Interviewer: The target is an antibiotic biosynthesis monooxygenase from Rhodococcus, with this sequence: MSDLHVVATVQAKPGSEEMVRDGFPPLEVATRKEEGCVSYQIFESTTAVRTFVVLEVFESQEAFDAHLQTPHFQAWMNTFGEHLTGAPVVHILKALP

The starting minibinder is: LREVVLLHFEALLKPLKRKGSKEAKEKVKELKEKMKNSDDYQGAIDKLEKIYNELDSEFEDPDFDEALILYLIKRMIEKIKEMKKEQEANQ

Designer: Every structure and outcome here is a computed prediction, not a measurement.

Interviewer: What does the first trial, Ala67Tyr in the binder's helix 4, do?

Designer: It is expected to enhance affinity greatly, and it becomes the baseline. Ala67 only grazes the target's Pro26, whereas tyrosine rests against it, as aromatic rings often do with proline. The binder also shifts. Its Val4 now meets the target's Glu18, and its Leu7 and His8 meet Met19, while its Pro15 leaves Met19 and Phe80 and its Arg18 loses a salt bridge to Glu82. The gain may owe as much to this rearrangement as to the ring.

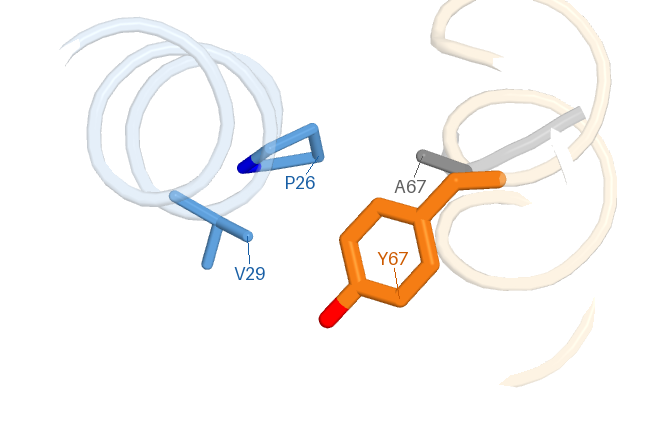
Ala67Tyr beside the target's Pro26 and Val29, with the old side chain gray, the new one orange and target residues blue. Dashes in these pictures mark polar contacts in a single prediction; only those that persist from model to model count as bonds in the text.

Interviewer: How about His8Arg+Ala11His, in helix 1?

Designer: That pair is predicted to be very harmful. In the baseline, both residues lie against the target's Met19, and His8 hydrogen bonds to its Asp22. Arg8 instead forms a salt bridge with the target's Glu18, and His11 only skims the surface. The pose moves, pulling the binder's Val4 and Leu7 off their partners. Larger polar residues may fit poorly around the methionine, though neither mutation can be blamed alone.

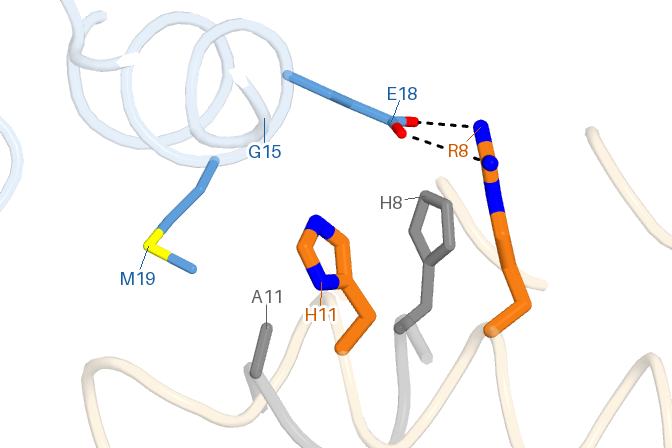
His8Arg+Ala11His near the target's Gly15, Glu18 and Met19, with the old binder laid onto the new pose.

Interviewer: And Val4Lys, earlier in that helix?

Designer: It is expected to reduce affinity. Like valine, lysine sits against the target's Glu18, and it adds salt bridges to Glu17 and Glu18. That looks favorable, so the contacts don't explain the result. Exposed salt bridges often bring little, since water already solvates both charges well.

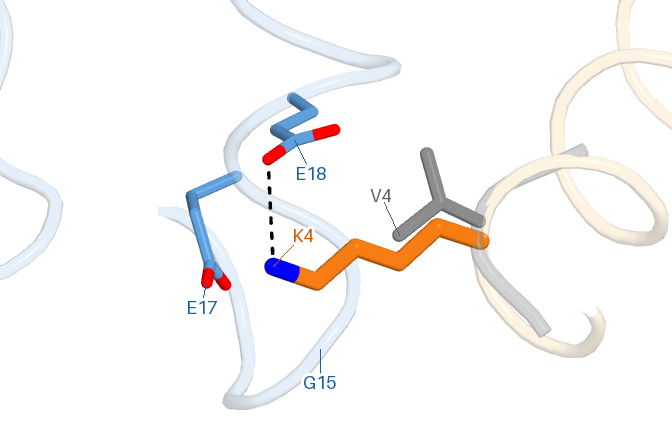
Val4Lys with the target's Gly15, Glu17 and Glu18.

Interviewer: What happens with Lys19Ala+Asp56Glu, in helices 1 and 3?

Designer: The combination is predicted to be helpful, and both mutations enter the baseline. Neither position holds a lasting contact with the target, before or after. However, the binder's Arg18 now leans on the target's Ala75 and hydrogen bonds to its Thr79. The benefit could be indirect, and I can't divide it between the two.

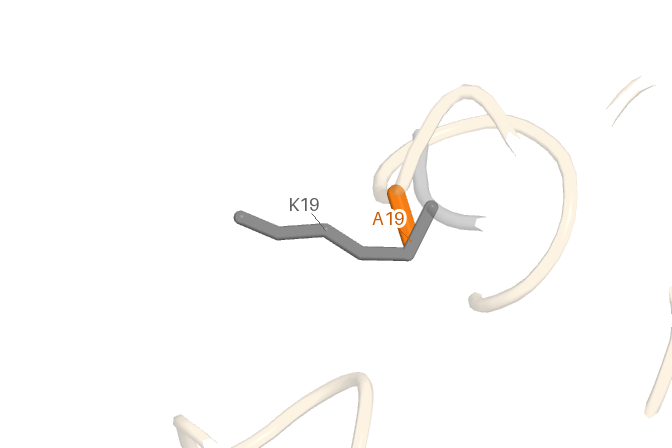
Lys19Ala, with no target residue close enough to be drawn.

Interviewer: What about Lys14Arg, in helix 1?

Designer: The prediction is that it's harmful. Both side chains hydrogen bond to the backbone of the target's Asn78, lie against Thr79 and pair with Glu82. What changes is that the binder's Arg18 loses the target's Ala75. Perhaps the broader arginine group disturbs that neighbor, one helical turn away.

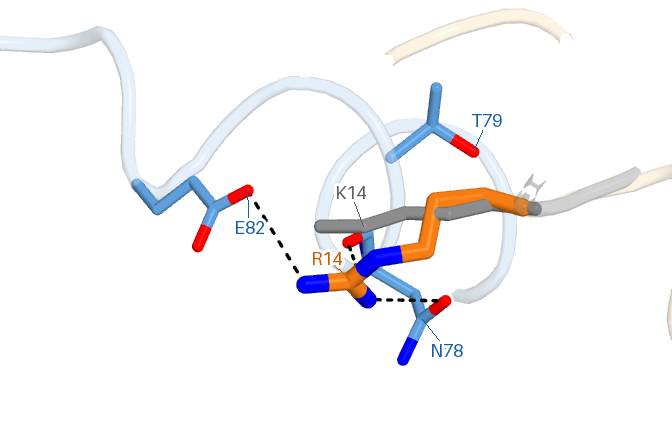
Lys14Arg with the target's Asn78, Thr79 and Glu82.

Interviewer: How does Ser21Leu, in a binder loop, fare?

Designer: It is expected to enhance affinity, so it joins the baseline. Neither serine nor leucine steadily touches the target. Elsewhere, the binder's His8 gains contact with the target's Glu18, and its Phe64 loses the target's Ala30. These changes offer no clear explanation.

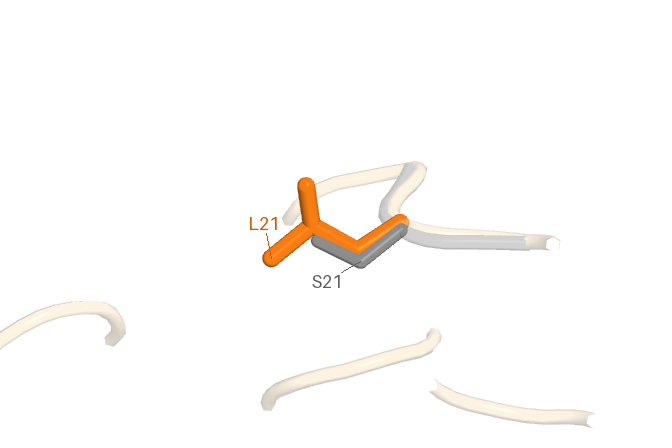
Ser21Leu, with no target residue near enough to show.

Interviewer: And Phe64Thr, in helix 4?

Designer: That is expected to reduce affinity sharply. The phenylalanine nestles among the target's Pro26, Leu27, His72, Ala75 and Trp76, a largely nonpolar and aromatic patch. Threonine reaches only Pro71 and His72 there, and the binder's His8 also slips off the target's Glu18. A small polar side chain probably cannot cover the surface that the ring buries.

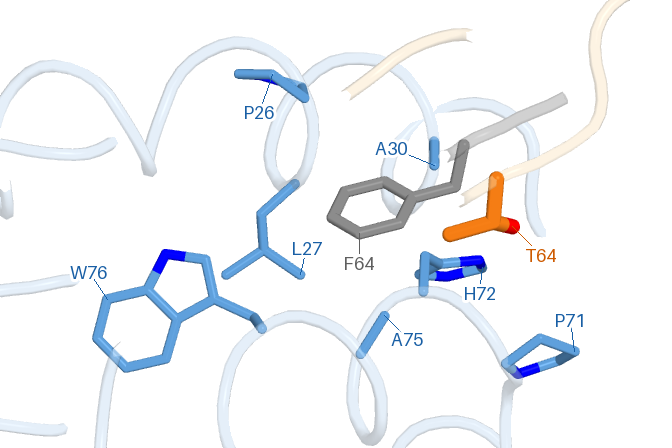
Phe64Thr among target residues including Pro26, Leu27, Pro71, His72, Ala75 and Trp76.

Interviewer: What comes of Pro15Thr+Leu72Lys, in helices 1 and 4?

Designer: Together they are predicted to be very harmful. In the baseline, Pro15 just brushes the target's Thr79, and Leu72 its Asp22. The variant can't be placed reliably on the target, so there are no new contacts to interpret. Replacing proline could reshape helix 1, or lysine could be a poor substitute for a nonpolar residue, but both are guesses.

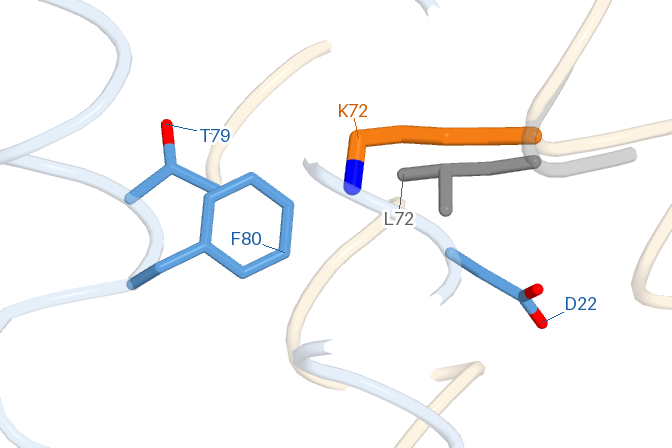
Leu72Lys near the target's Asp22, Thr79 and Phe80, with the variant laid onto the earlier design's pose.

Interviewer: What does Tyr71Arg do in helix 4?

Designer: It is predicted to be harmful. Tyr71 lies across the target's Asp22, Pro25 and Pro26. Arginine keeps those contacts and adds a salt bridge to Asp22 and a hydrogen bond to its backbone, but the binder's Lys79 loses its own bridge to that aspartate. One charge pair may simply replace another, at the cost of a ring suited to the prolines.

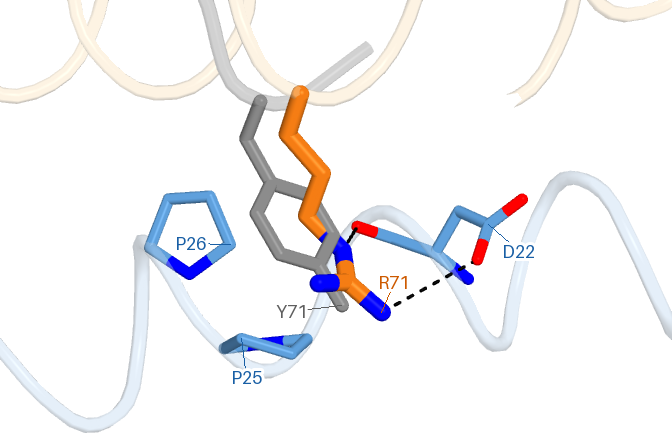
Tyr71Arg with the target's Asp22, Pro25 and Pro26.

Interviewer: And next door, Leu72Asn?

Designer: This mutation is expected to reduce affinity. Leucine hardly reaches the target's Asp22, while asparagine hydrogen bonds to its backbone. Yet the binder's Lys79 again loses its bridge to Asp22, and its Lys14 gives up the target's Thr79 and Glu82 while settling against Asn78. The new bond seems not to repay those losses.

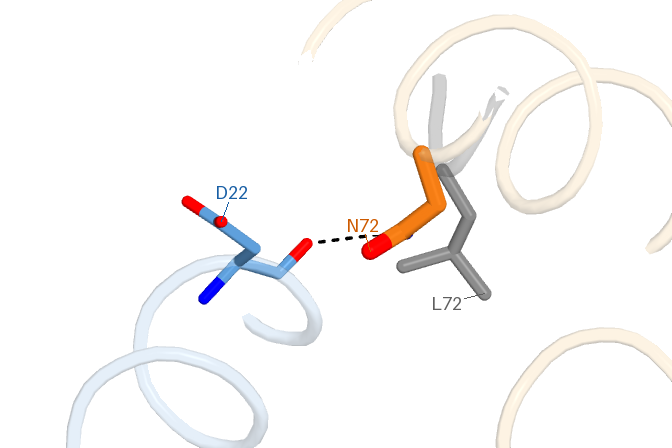
Leu72Asn beside the target's Asp22.

Interviewer: How about Asp65Ile, also in helix 4?

Designer: It is predicted to be strongly harmful. Aspartate is only lightly in touch with the target's Ala75. Isoleucine presses against it, and the binder's Leu72 gains the target's Phe80. Meanwhile, the binder's Arg18 loses its hydrogen bonds to the target's Asn78 and Thr79, which may matter more than the added nonpolar contact.

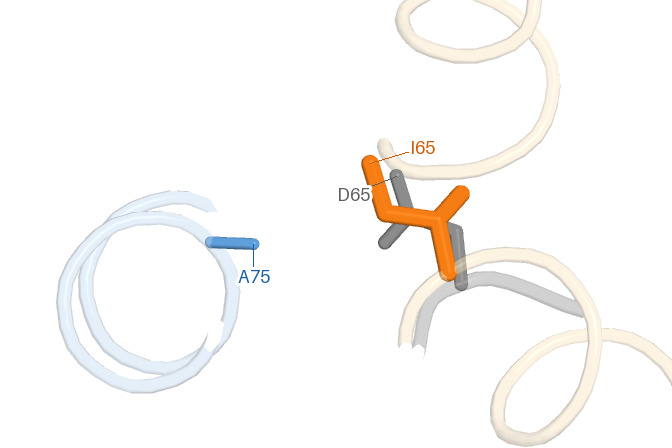
Asp65Ile beside the target's Ala75.

Interviewer: What is the outcome for Tyr71Ala?

Designer: Reduced affinity is expected. Alanine scarcely reaches the target's Asp22 and Pro26 and loses Pro25, and the salt bridge from the binder's Lys79 to Asp22 disappears. Taken with the arginine trial, this suggests that tyrosine both covers the prolines and helps keep that bridge in place.

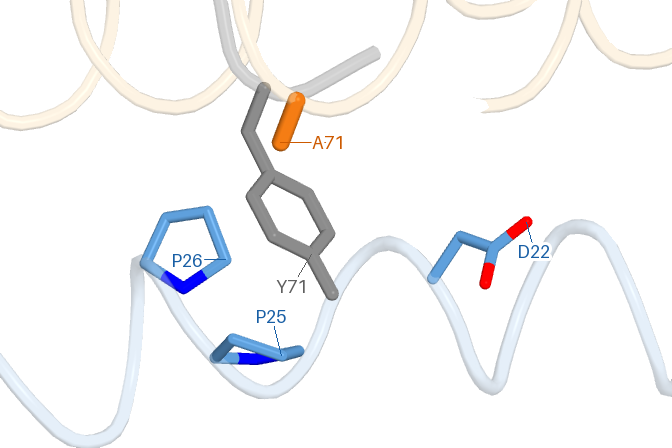
Tyr71Ala with the target's Asp22, Pro25 and Pro26.

Interviewer: And Tyr67Ala, which restores the starting residue?

Designer: It is predicted to be harmless, with no real gain either, so the baseline keeps tyrosine. The ring rests on the target's Pro26 and Val29, while alanine only grazes Pro26, but the other contacts hold. Given the large effect in the first trial, tyrosine may have favored a pose that the later mutations now sustain without it. A mutation's value can depend on its background.

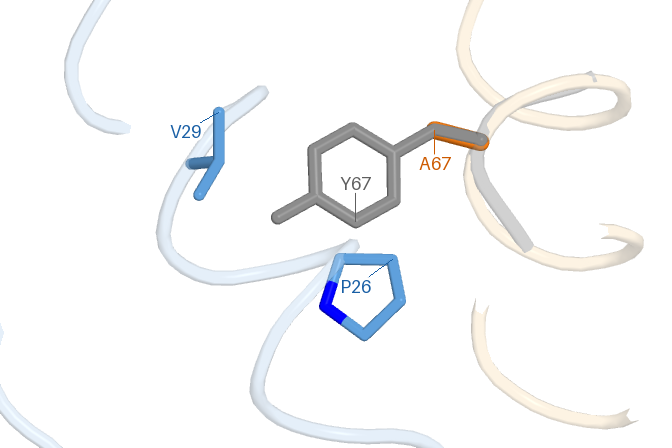
Tyr67Ala with the target's Pro26 and Val29.

Interviewer: What about Arg75His, further along helix 4?

Designer: That one is predicted to be harmful. Arginine lies against the target's Asp22 and forms a salt bridge with it. Histidine keeps the contact without the bridge. Being shorter and mostly uncharged at neutral pH, it is probably a poorer partner for this acidic spot.

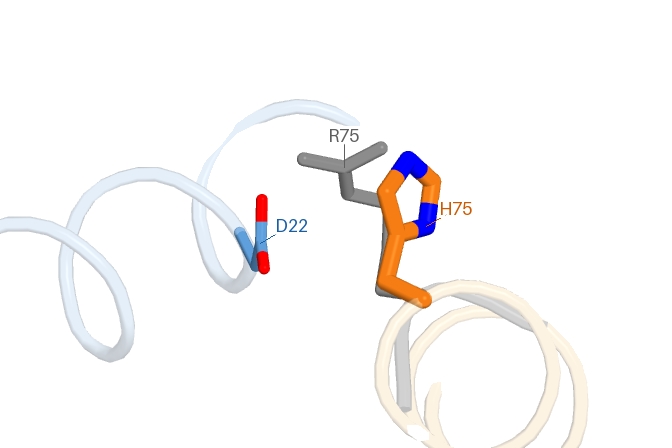
Arg75His beside the target's Asp22.

Interviewer: How does Val4Lys+Phe64Ser turn out?

Designer: The pair is expected to reduce affinity greatly. Lys4 again bridges to the target's Glu17 and Glu18. Ser64 touches the target's Pro71 and His72 and hydrogen bonds to the latter's backbone, but abandons the rest of the phenylalanine's patch. Helix 1 contacts change too, with the binder's Leu7 leaving the target's Met19. The threonine trial makes the lost ring a likely cause, but Val4Lys is unfavorable alone, so serine's share is uncertain.

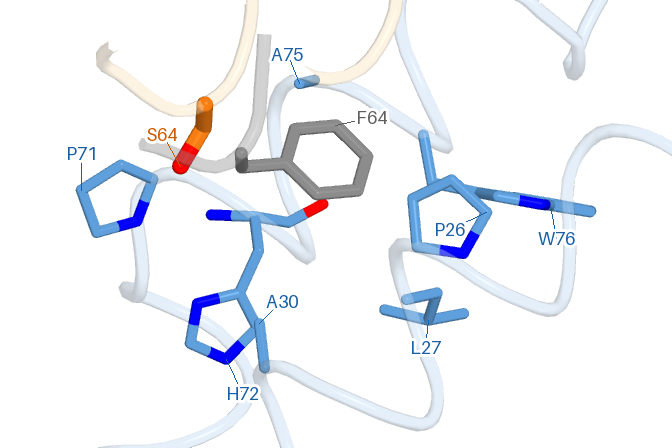
Phe64Ser among target residues including Pro26, Leu27, Pro71, His72, Ala75 and Trp76.

Interviewer: And Arg75Lys?

Designer: It is expected to leave affinity about the same, and the baseline keeps arginine. Lysine still lies against the target's Asp22, though without the salt bridge. Since histidine also lacks the bridge and fares worse, a long, positive side chain may matter more than that particular pairing.

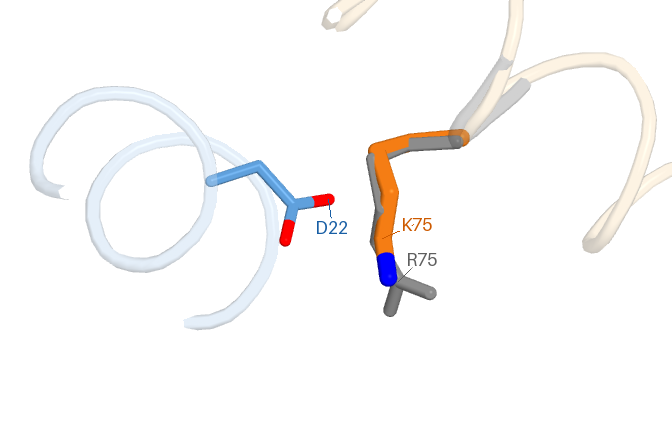
Arg75Lys beside the target's Asp22.

Interviewer: Which design is best overall?

Designer: The one carrying Lys19Ala+Ser21Leu+Asp56Glu+Ala67Tyr. Together these are expected to enhance affinity greatly over the start, and the interface is predicted with confidence. Its sequence is: LREVVLLHFEALLKPLKRAGLKEAKEKVKELKEKMKNSDDYQGAIDKLEKIYNELESEFEDPDFDEYLILYLIKRMIEKIKEMKKEQEANQ

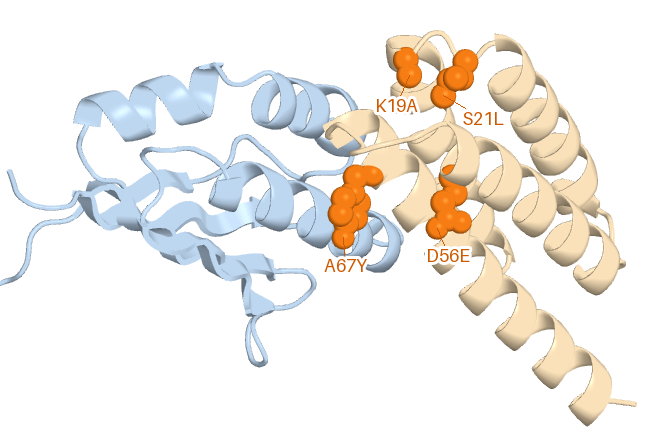
The whole final complex, with the target pale blue, the binder pale orange and side chains that differ from the start as orange spheres.

Interviewer: So what does this target want from a binder?

Designer: The predictions favor an interface built from helices 1 and 4. On helix 4, they favor a large aromatic residue at position 64 for the patch around the target's Leu27 and Trp76, and another at 71 over its Pro25 and Pro26. The binder's Leu68 adds nonpolar contact with the target's Pro26 and Phe80, while the ring at 67 appears dispensable in the final background. Long, positive side chains at 75 and 79 face the target's acidic Asp22, with Lys79 also reaching Glu18.

On helix 1, the favored arrangement has Val4, Leu7, His8 and Ala11 around the target's Glu18 and Met19, while the binder's Lys14 and Arg18 make polar contacts around Asn78, Thr79 and Glu82 of the target.

The predictions argue against small polar residues at 64, removing the ring at 71, and enlarging 8 and 11 together. They also discourage adding a salt bridge, hydrogen bond or nonpolar contact at the expense of existing ones, especially those of the binder's Arg18 and Lys79.